Side-chain replacements in a minibinder against a nucleotidyltransferase family protein

Covering a surface that mixes hydrocarbon side chains with acidic groups and exposed backbone poses a chemical problem: a binder has to shield the nonpolar parts from water without leaving the polar parts short of partners. Here a 65-residue minibinder met such a surface with two helices, on a nucleotidyltransferase family protein from Pseudomonadota. All structures and binding effects described here were computed, and none was measured.

Target sequence: MVGSSDQLMAALRAVRSLGLSSWCIGAGVIRSLVWDSLHGFQEPSPVADIDVAYFDAGASLELDARLGNQLSSLLGGLDWEVTNQARVHEWLVNASGQAFPPLISLEDGLATWPEFATCVGVYLDAYDSLKVIAPYGLDDLFELRIRHNPRRVSVATFMDRVRSKRFDKRWPGVTICSP

Starting binder sequence: SRIEAFRRVKEYKKKQAFENKDDPEKLKKVAKNFSLVFLIFAQSNPEYKELLEELEKEFYKEVLQ

Predicted starting complex, target first:
């Protein structure tokens, strides 16, 4: 289960082996690791999927699926979701059907994610050192706050996520902030 | 505060390490989990670098006893 430190490190090494120049594992896995720790849980919380974000303006749209398949072969039993942040504007539209402007970096992509505590990614460098990408810092994460990030996600979508994810049910110390 | 949140994590992990001191595999998992959370926290709080390093040293001294 990817909630454990051993599983996260294995996932990070698998993604590093792909040779991407700008990448991270983000969002729910990191939040679960930290929130399990802040609640004193010994058993890892289950995480439905592993979000891999990368940024390569020159990569084809088909590469995301191929990398997901490659990761599944390298480390099975996980639901890998791979997304090239450099190309999301080519297929993602807002509620009015309008395209979003192109993202300028991996960090810029993380800055669009639905909750500020979710805007966190980690990667391993070539020296096996863990690095953190956190465009809004880590305050919401470590202070157990779910706050709507309005950069790309509507209030309605945020509220649907709160309802379906049930953050404060698994982690009772979490505060859901009104948008 | 963020420092107080991290101190709570340290105390929880020390308690878990004590509860598992006779199981080397579980003790290793507790220690690895603490180190990973420490690395995440420390990279985003450089103003507290010396305090965080001291807390890490205290953890390992107490856990490896």
């Amino acid at each position: 289960m990817v909630g454990s430190s051993d599983q996260l490190m294995a996932a990070l090494r698998a993604v590093r082996s792909l040779g991407l120049s700008s990448w991270c594992i983000g969002a729910g896995v990191i939040r679960s690791l930290v929130w399990d720790s802040l609640h004193g849980f010994q058993e890892p919380s289950p995480v439905a999927d592993i979000d891999v974000a990368y940024f390569d303006a020159g990569a084809s749209l088909e590469l995301d699926a191929r990398l997901g398949n490659q990761l599944s072969s390298l480390l099975g039993g996980l639901d890998w979701e791979v997304t090239n942040q450099a190309r999301v504007h080519e297929w993602l539209v807002n509620a009015s059907g309008q395209a979003f402007p192109p993202l300028i970096s991996l960090e810029d992509g993380l800055a669009t994610w639905p909750e500020f505590a979710t805007c966190v990614g980690v990667y391993l460098d070539a020296y096996d050192s863990l690095k953190v990408i956190a465009p809004y810092g880590l305050d919401d994460l470590f202070e157990l706050r779910i706050r709507h990030n309005p950069r790309r996600v509507s209030v309605a979508t945020f509220m649907d996520r709160v309802r379906s994810k049930r953050f404060d049910k698994r982690w009772p110390g979490v505060t859901i902030c009104s948008p | 505060s963020r420092i107080e949140a991290f101190r709570r994590v340290k105390e929880y992990k020390k308690k878990q390490a004590f509860e598992n001191k006779d199981d080397p595999e579980k003790l290793k998992k507790v220690a690895k989990n603490f180190s990973l959370v420490f690395l995440i926290f420390a990279q985003s709080n450089p103003e507290y670098k010396e305090l965080l390093e001291e807390l890490e040293k205290e953890f390992y001294k107490e856990v490896l006893q």

Each variant was made from the baseline, the best design up to that point. Replacements always refer to the binder, and target residues are identified as such.

F41D was predicted to be harmful. Binder F41, in helix 2, had rested against target F142, and with aspartate there the binder could not be placed reliably. Exchanging an aromatic ring for a charge beside a nonpolar partner was the likely cost. The starting design remained the baseline.

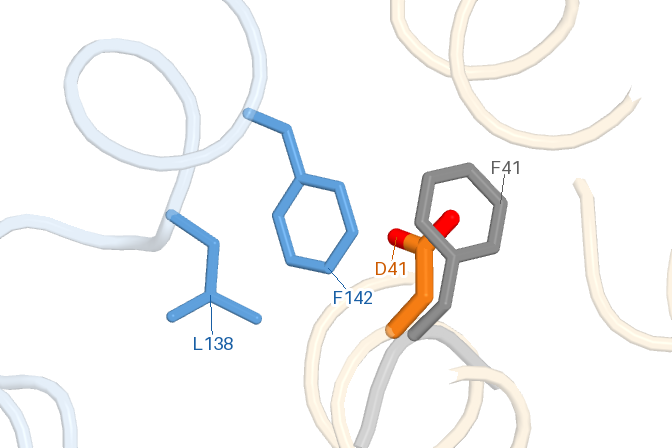
F41D beside target L138 and F142, with the old side chain in gray, the new one in orange and target residues in blue. These views use one predicted model apiece and draw its polar contacts as dashes; only those that persist from model to model count as bonds in the text.

Computed binding also went down with L36Q+Q43L. Binder L36 had touched target S5 and L33, while Q43 had hydrogen-bonded to the backbone of target L130 and lain against target K131 and V132. No dependable complex emerged, and either the added polarity at 36 or the loss of the amide at 43 could have been responsible.

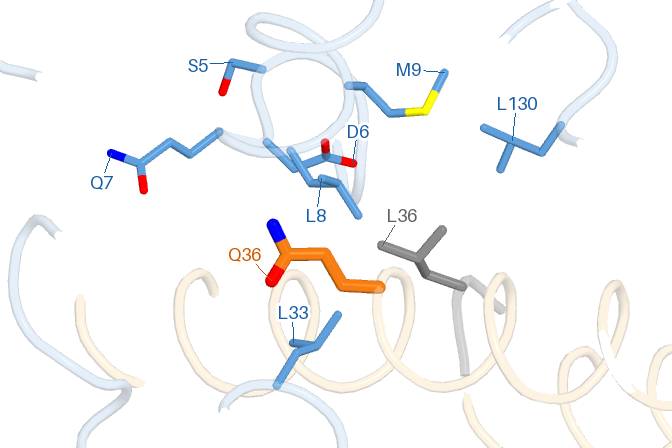
L36Q with target S5, L8, M9, L33 and L130.

Y12I was predicted to be harmless but offered no gain and was not kept. The tyrosine in helix 1 had spanned target L38, H39 and G40, whereas isoleucine reached only L38. The wider coverage therefore seemed dispensable, although a new backbone hydrogen bond from binder R2 to target E143 may have compensated.

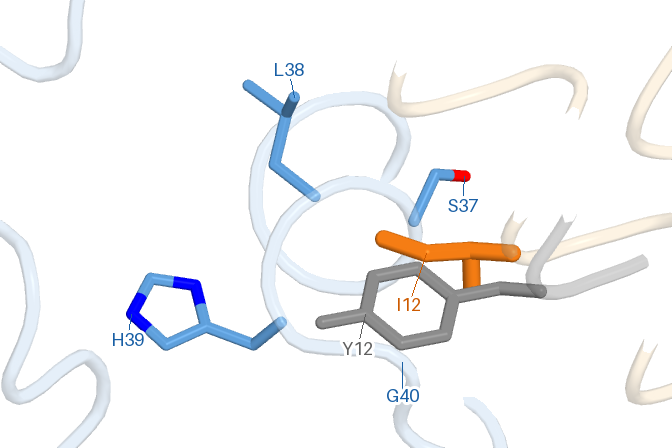
Y12I with target S37, L38, H39 and G40.

R2A was predicted to stabilize the complex and became the baseline. Arginine had formed a salt bridge with target D139, and alanine instead made a backbone hydrogen bond to target E143. Exposed salt bridges often contribute little, and the small side chain may have let the start of helix 1 settle more favorably.

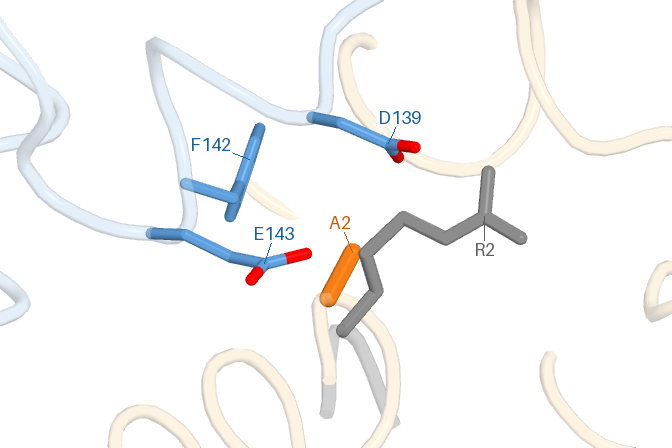
R2A with target D139, F142 and E143.

The predicted effect of R8G+Q43M was strongly negative, and the bound arrangement became uncertain. Binder R8 had only grazed target L38 and L144, but glycine can weaken a helix regardless of contacts. Methionine, in turn, could not reproduce the hydrogen bond from Q43 to the backbone of target L130. The two costs were not separated.

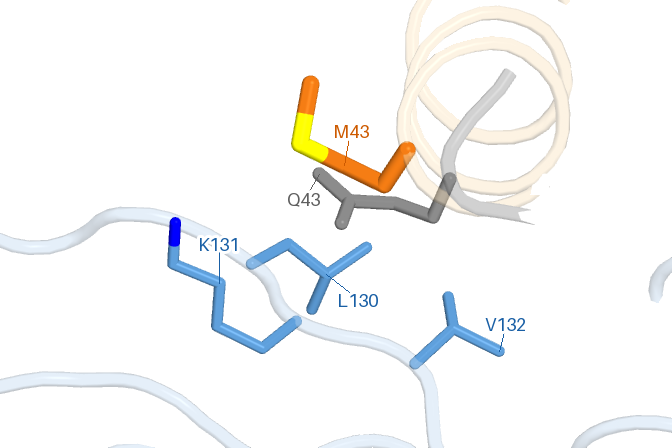
Q43M with target L130, K131 and V132.

Y12F was inferior by the score. Phenylalanine still covered target L38, H39 and G40, although binder Q43 lost its contact with target K131. The local contacts did not explain the decline, nor did the missing hydroxyl alone, since isoleucine had been tolerated here.

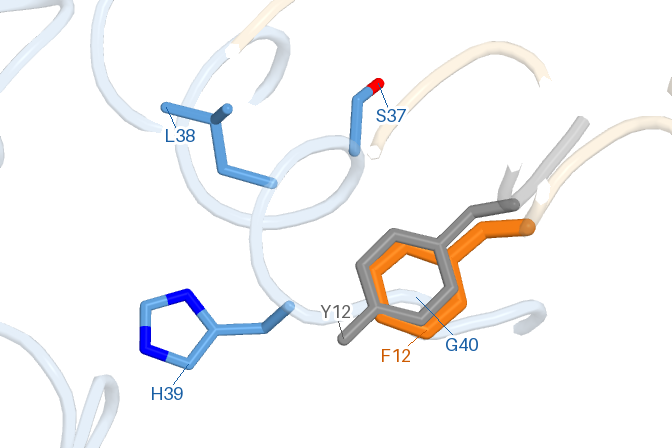
Y12F with target S37, L38, H39 and G40.

E19H+K32D left computed binding about level, and the baseline stood. Binder position 19 lost its hydrogen bond to target Q42, and position 32 traded a salt bridge with target D6 for a nearby like charge. Binder V37 gained a contact with target L33. Neither of the original polar pairings appeared essential.

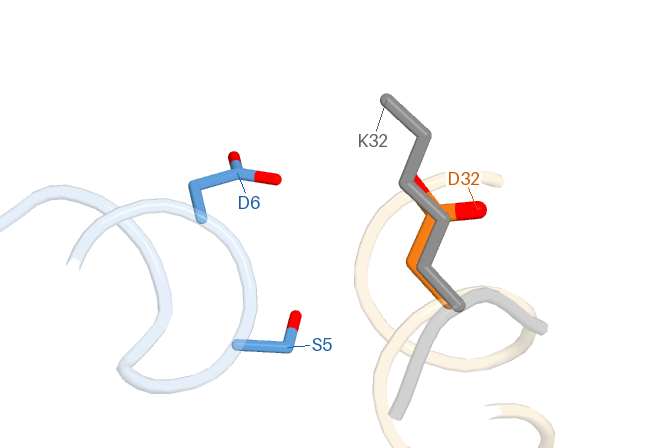
K32D with target S5 and D6.

Y12F+S44M was predicted to destabilize the complex severely. Binder Y12 had lain along target L38 to G40 and S44 against target L138, but the variant had no trustworthy placement. Because Y12F alone had done less damage, methionine at 44 probably added to the harm, by itself or in combination.

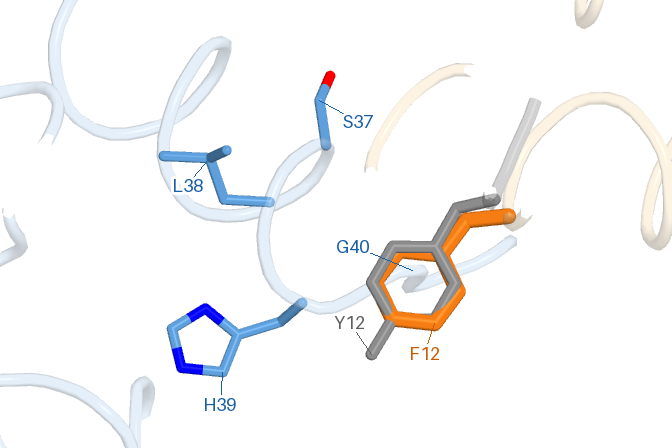
Y12F beside target residues S37 through G40.

With S1R+R8F, computed binding fell sharply and no reliable complex was obtained. Binder S1 had merely brushed target E143, and R8 was similarly peripheral near target L38 and L144. Such light contacts did not account for so large a loss.

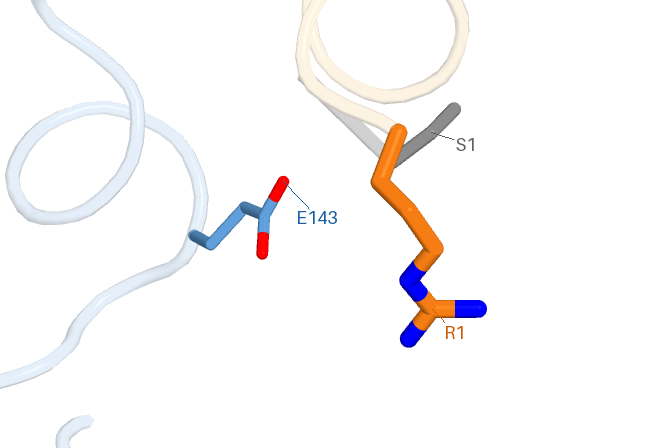
S1R with target E143.

N33D+S44E was predicted to be helpful, and both replacements were carried forward. Binder N33 had hydrogen-bonded to target S37, whereas D33 bonded to the side chain and backbone of target S5. That serine lay at the start of a helix, where free backbone NH groups commonly suit a carboxylate. The longer E44 kept the contact with target L138 and also reached target V132 and A134. Elsewhere, binder Q16 gained a hydrogen bond to the backbone of target F41, and binder V37 met target L33. Either replacement could have supplied the gain.

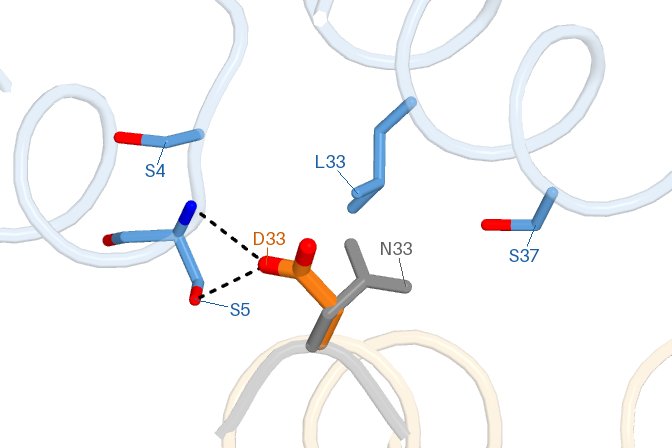
N33D with target S4, S5, L33 and S37.

F41Y+E44D was far inferior by the score. Tyrosine still met target F142, but the shorter aspartate lost target V132 and A134, retaining only L138. Binder A5, V37 and Q43 also lost contacts. Reduced reach at 44, a hydroxyl in nonpolar surroundings at 41, or both may have made these conservative changes costly.

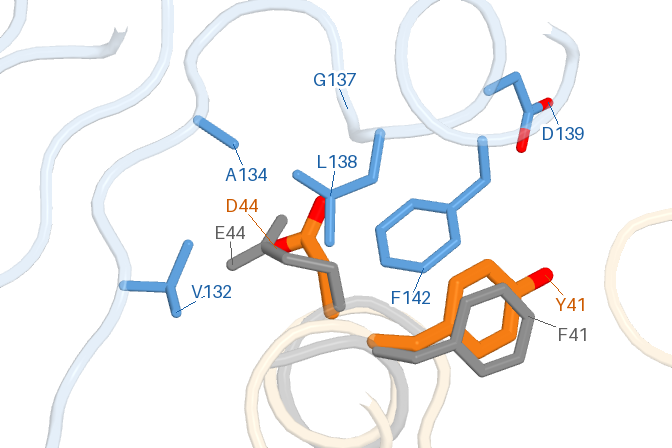
E44D and F41Y with target V132, A134, L138 and F142.

A2I+E44Q was predicted to be very harmful. Isoleucine lay against target D139, F142 and E143 but lacked alanine's backbone hydrogen bond to E143. Glutamine kept the packing of glutamate and added a hydrogen bond to the backbone of target V132. These contacts offered no clear explanation, though bulk at 2 or the loss of charge at 44 may have mattered.

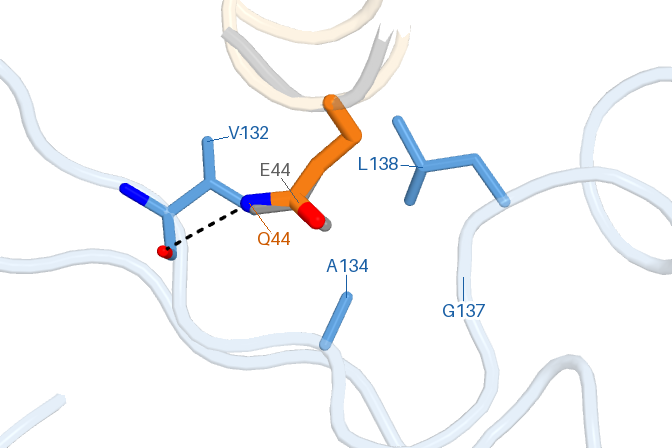
E44Q with target V132, A134, G137 and L138.

Computed binding went up greatly with K32G+V37I, which became the baseline. Glycine gave up the salt bridge with target D6 and made a backbone hydrogen bond to target S5. Isoleucine retained valine's contacts with target L33 and F142 and added target V34. Binder K13 and D33 gained hydrogen bonds to target S37 and S5, respectively. Removing the lysine may have allowed a closer approach while the extra carbon at 37 filled nonpolar space, but neither replacement was tested alone.

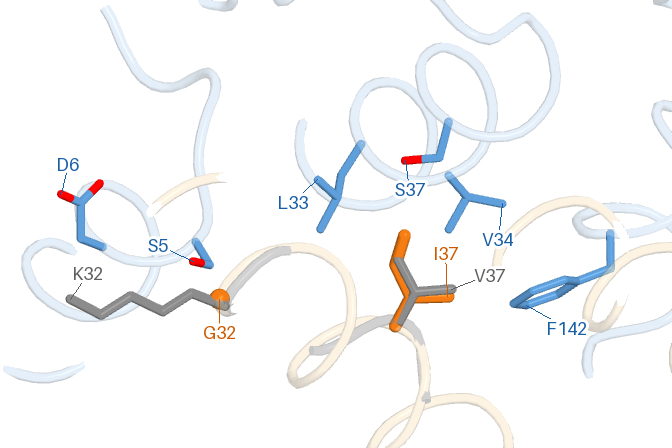
V37I and K32G with target S5, D6, L33, V34 and F142.

The predicted effect of R8L+K29H was neutral, and neither replacement was retained. Leucine, like arginine, only skimmed target L38. Binder K29 had scarcely reached target S5 and D6, whereas histidine touched target G3 and hydrogen-bonded to D6. These additions near the target's chain end apparently counted for little.

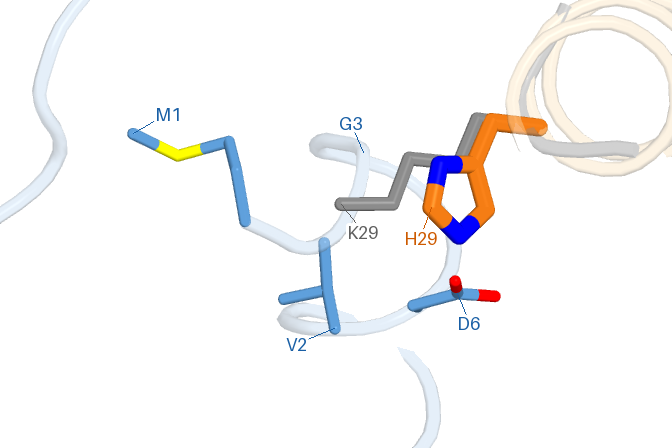
K29H with target M1, V2, G3 and D6.

A5H+K29T was predicted to destabilize the complex markedly. Binder A5 had sat against target F142, and histidine extended to target L38 and E143 as well, while position 29 remained marginal. Binder A2 lost its contact with target D139, and Q16 its bond to the backbone of target F41. The larger residue at 5 may have displaced helix 1, although threonine's poor helix propensity could also have contributed.

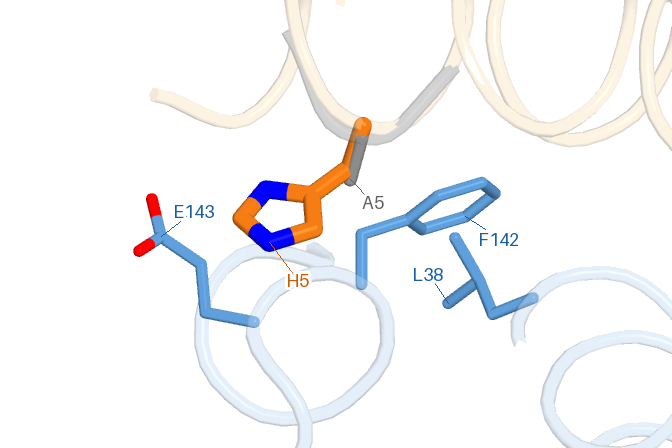
A5H with target L38, F142 and E143.

K26R+K29R was about equal by the score, leaving the baseline unchanged. Both arginines formed salt bridges with target E43. Binder R29 also touched target S4 and took over the hydrogen bond that K26 had made to the backbone of target Q42. The ion pairs perhaps only repaid the cost of desolvating and ordering long side chains.

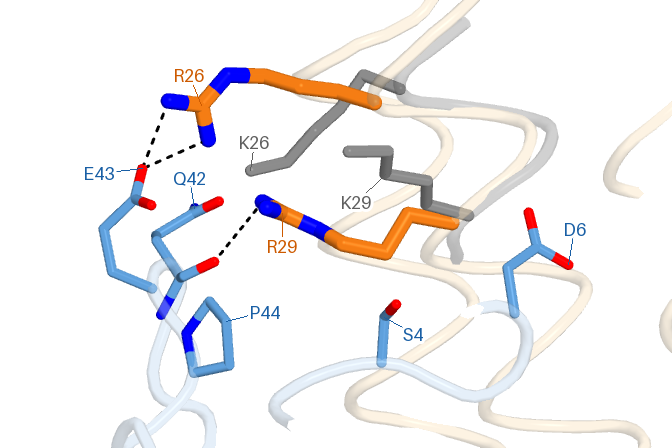
K29R and K26R with target S4, D6, Q42 and E43.

V9I+L36F had a positive predicted effect and was adopted. Isoleucine kept valine's contacts with target S37 and L38 and added target F142. Phenylalanine kept leucine's contacts with target S5, L33 and L130 and extended to target L8, M9 and V122. Fuller burial of nonpolar surface was the likely benefit, with the share of each replacement unresolved.

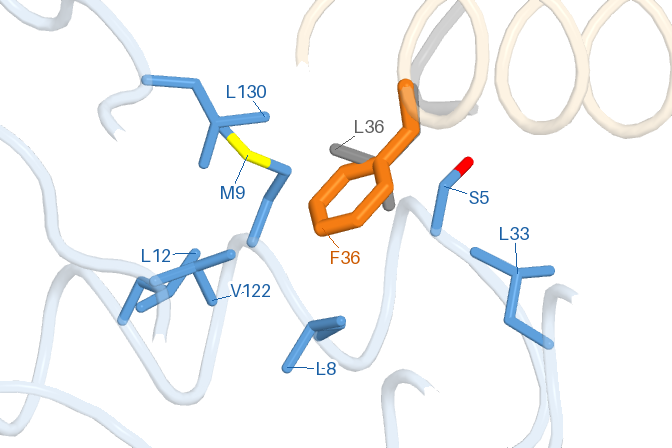
L36F with target S5, L8, M9, L33, V122 and L130.

F41K was predicted to be highly harmful and was discarded. Lysine still touched target F142, but binder A2, F36 and E44 lost contacts with target D139, V122 and V132, respectively. Together with F41D, this suggested that a charge of either sign was a poor substitute for the nonpolar ring.

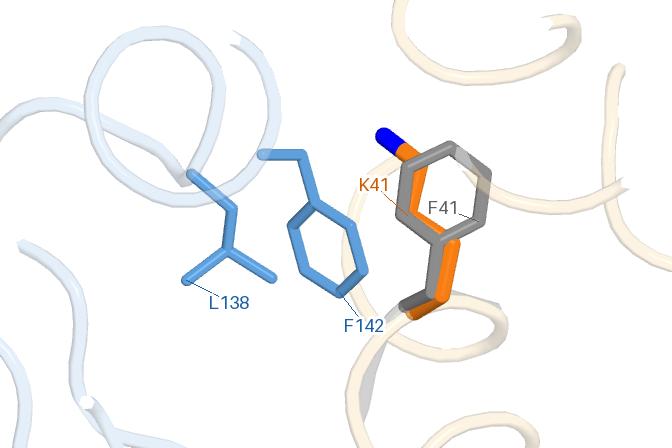
F41K with target L138 and F142.

The best design overall was R2A+V9I+K32G+N33D+L36F+V37I+S44E. Its computed binding was far above that of the start, and its interface was modelled with confidence.

Final binder sequence: SAIEAFRRIKEYKKKQAFENKDDPEKLKKVAGDFSFIFLIFAQENPEYKELLEELEKEFYKEVLQ

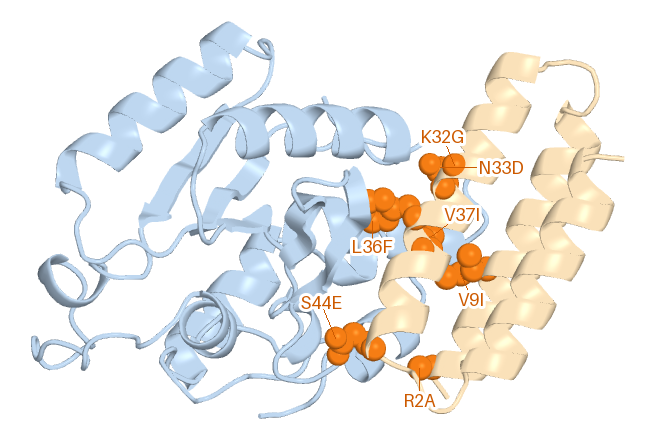
The whole final complex, with the target in pale blue, the binder in pale orange and side chains that differ from the start as orange spheres.

The predictions favored a nonpolar center in which binder I9, F36, I37 and F41 covered the surface around target L33, V34, L38, L130 and F142. Around it they favored alanine at 2 and 5, glycine at 32 and aspartate at 33 near target S5, glutamine at 43 bonded to the target's strand backbone, and glutamate at 44 reaching target V132 and A134. Position 12 accepted tyrosine or isoleucine better than phenylalanine. Only positions 2, 12 and 41 were varied singly, so the other preferences remained inferences from pairs. The predictions argued most directly against charge at 41, and more tentatively against bulk at 2 or 5, polarity at 36, loss of the amide at 43, and methionine, aspartate or glutamine at 44. Additional salt bridges at the rim brought no predicted gain.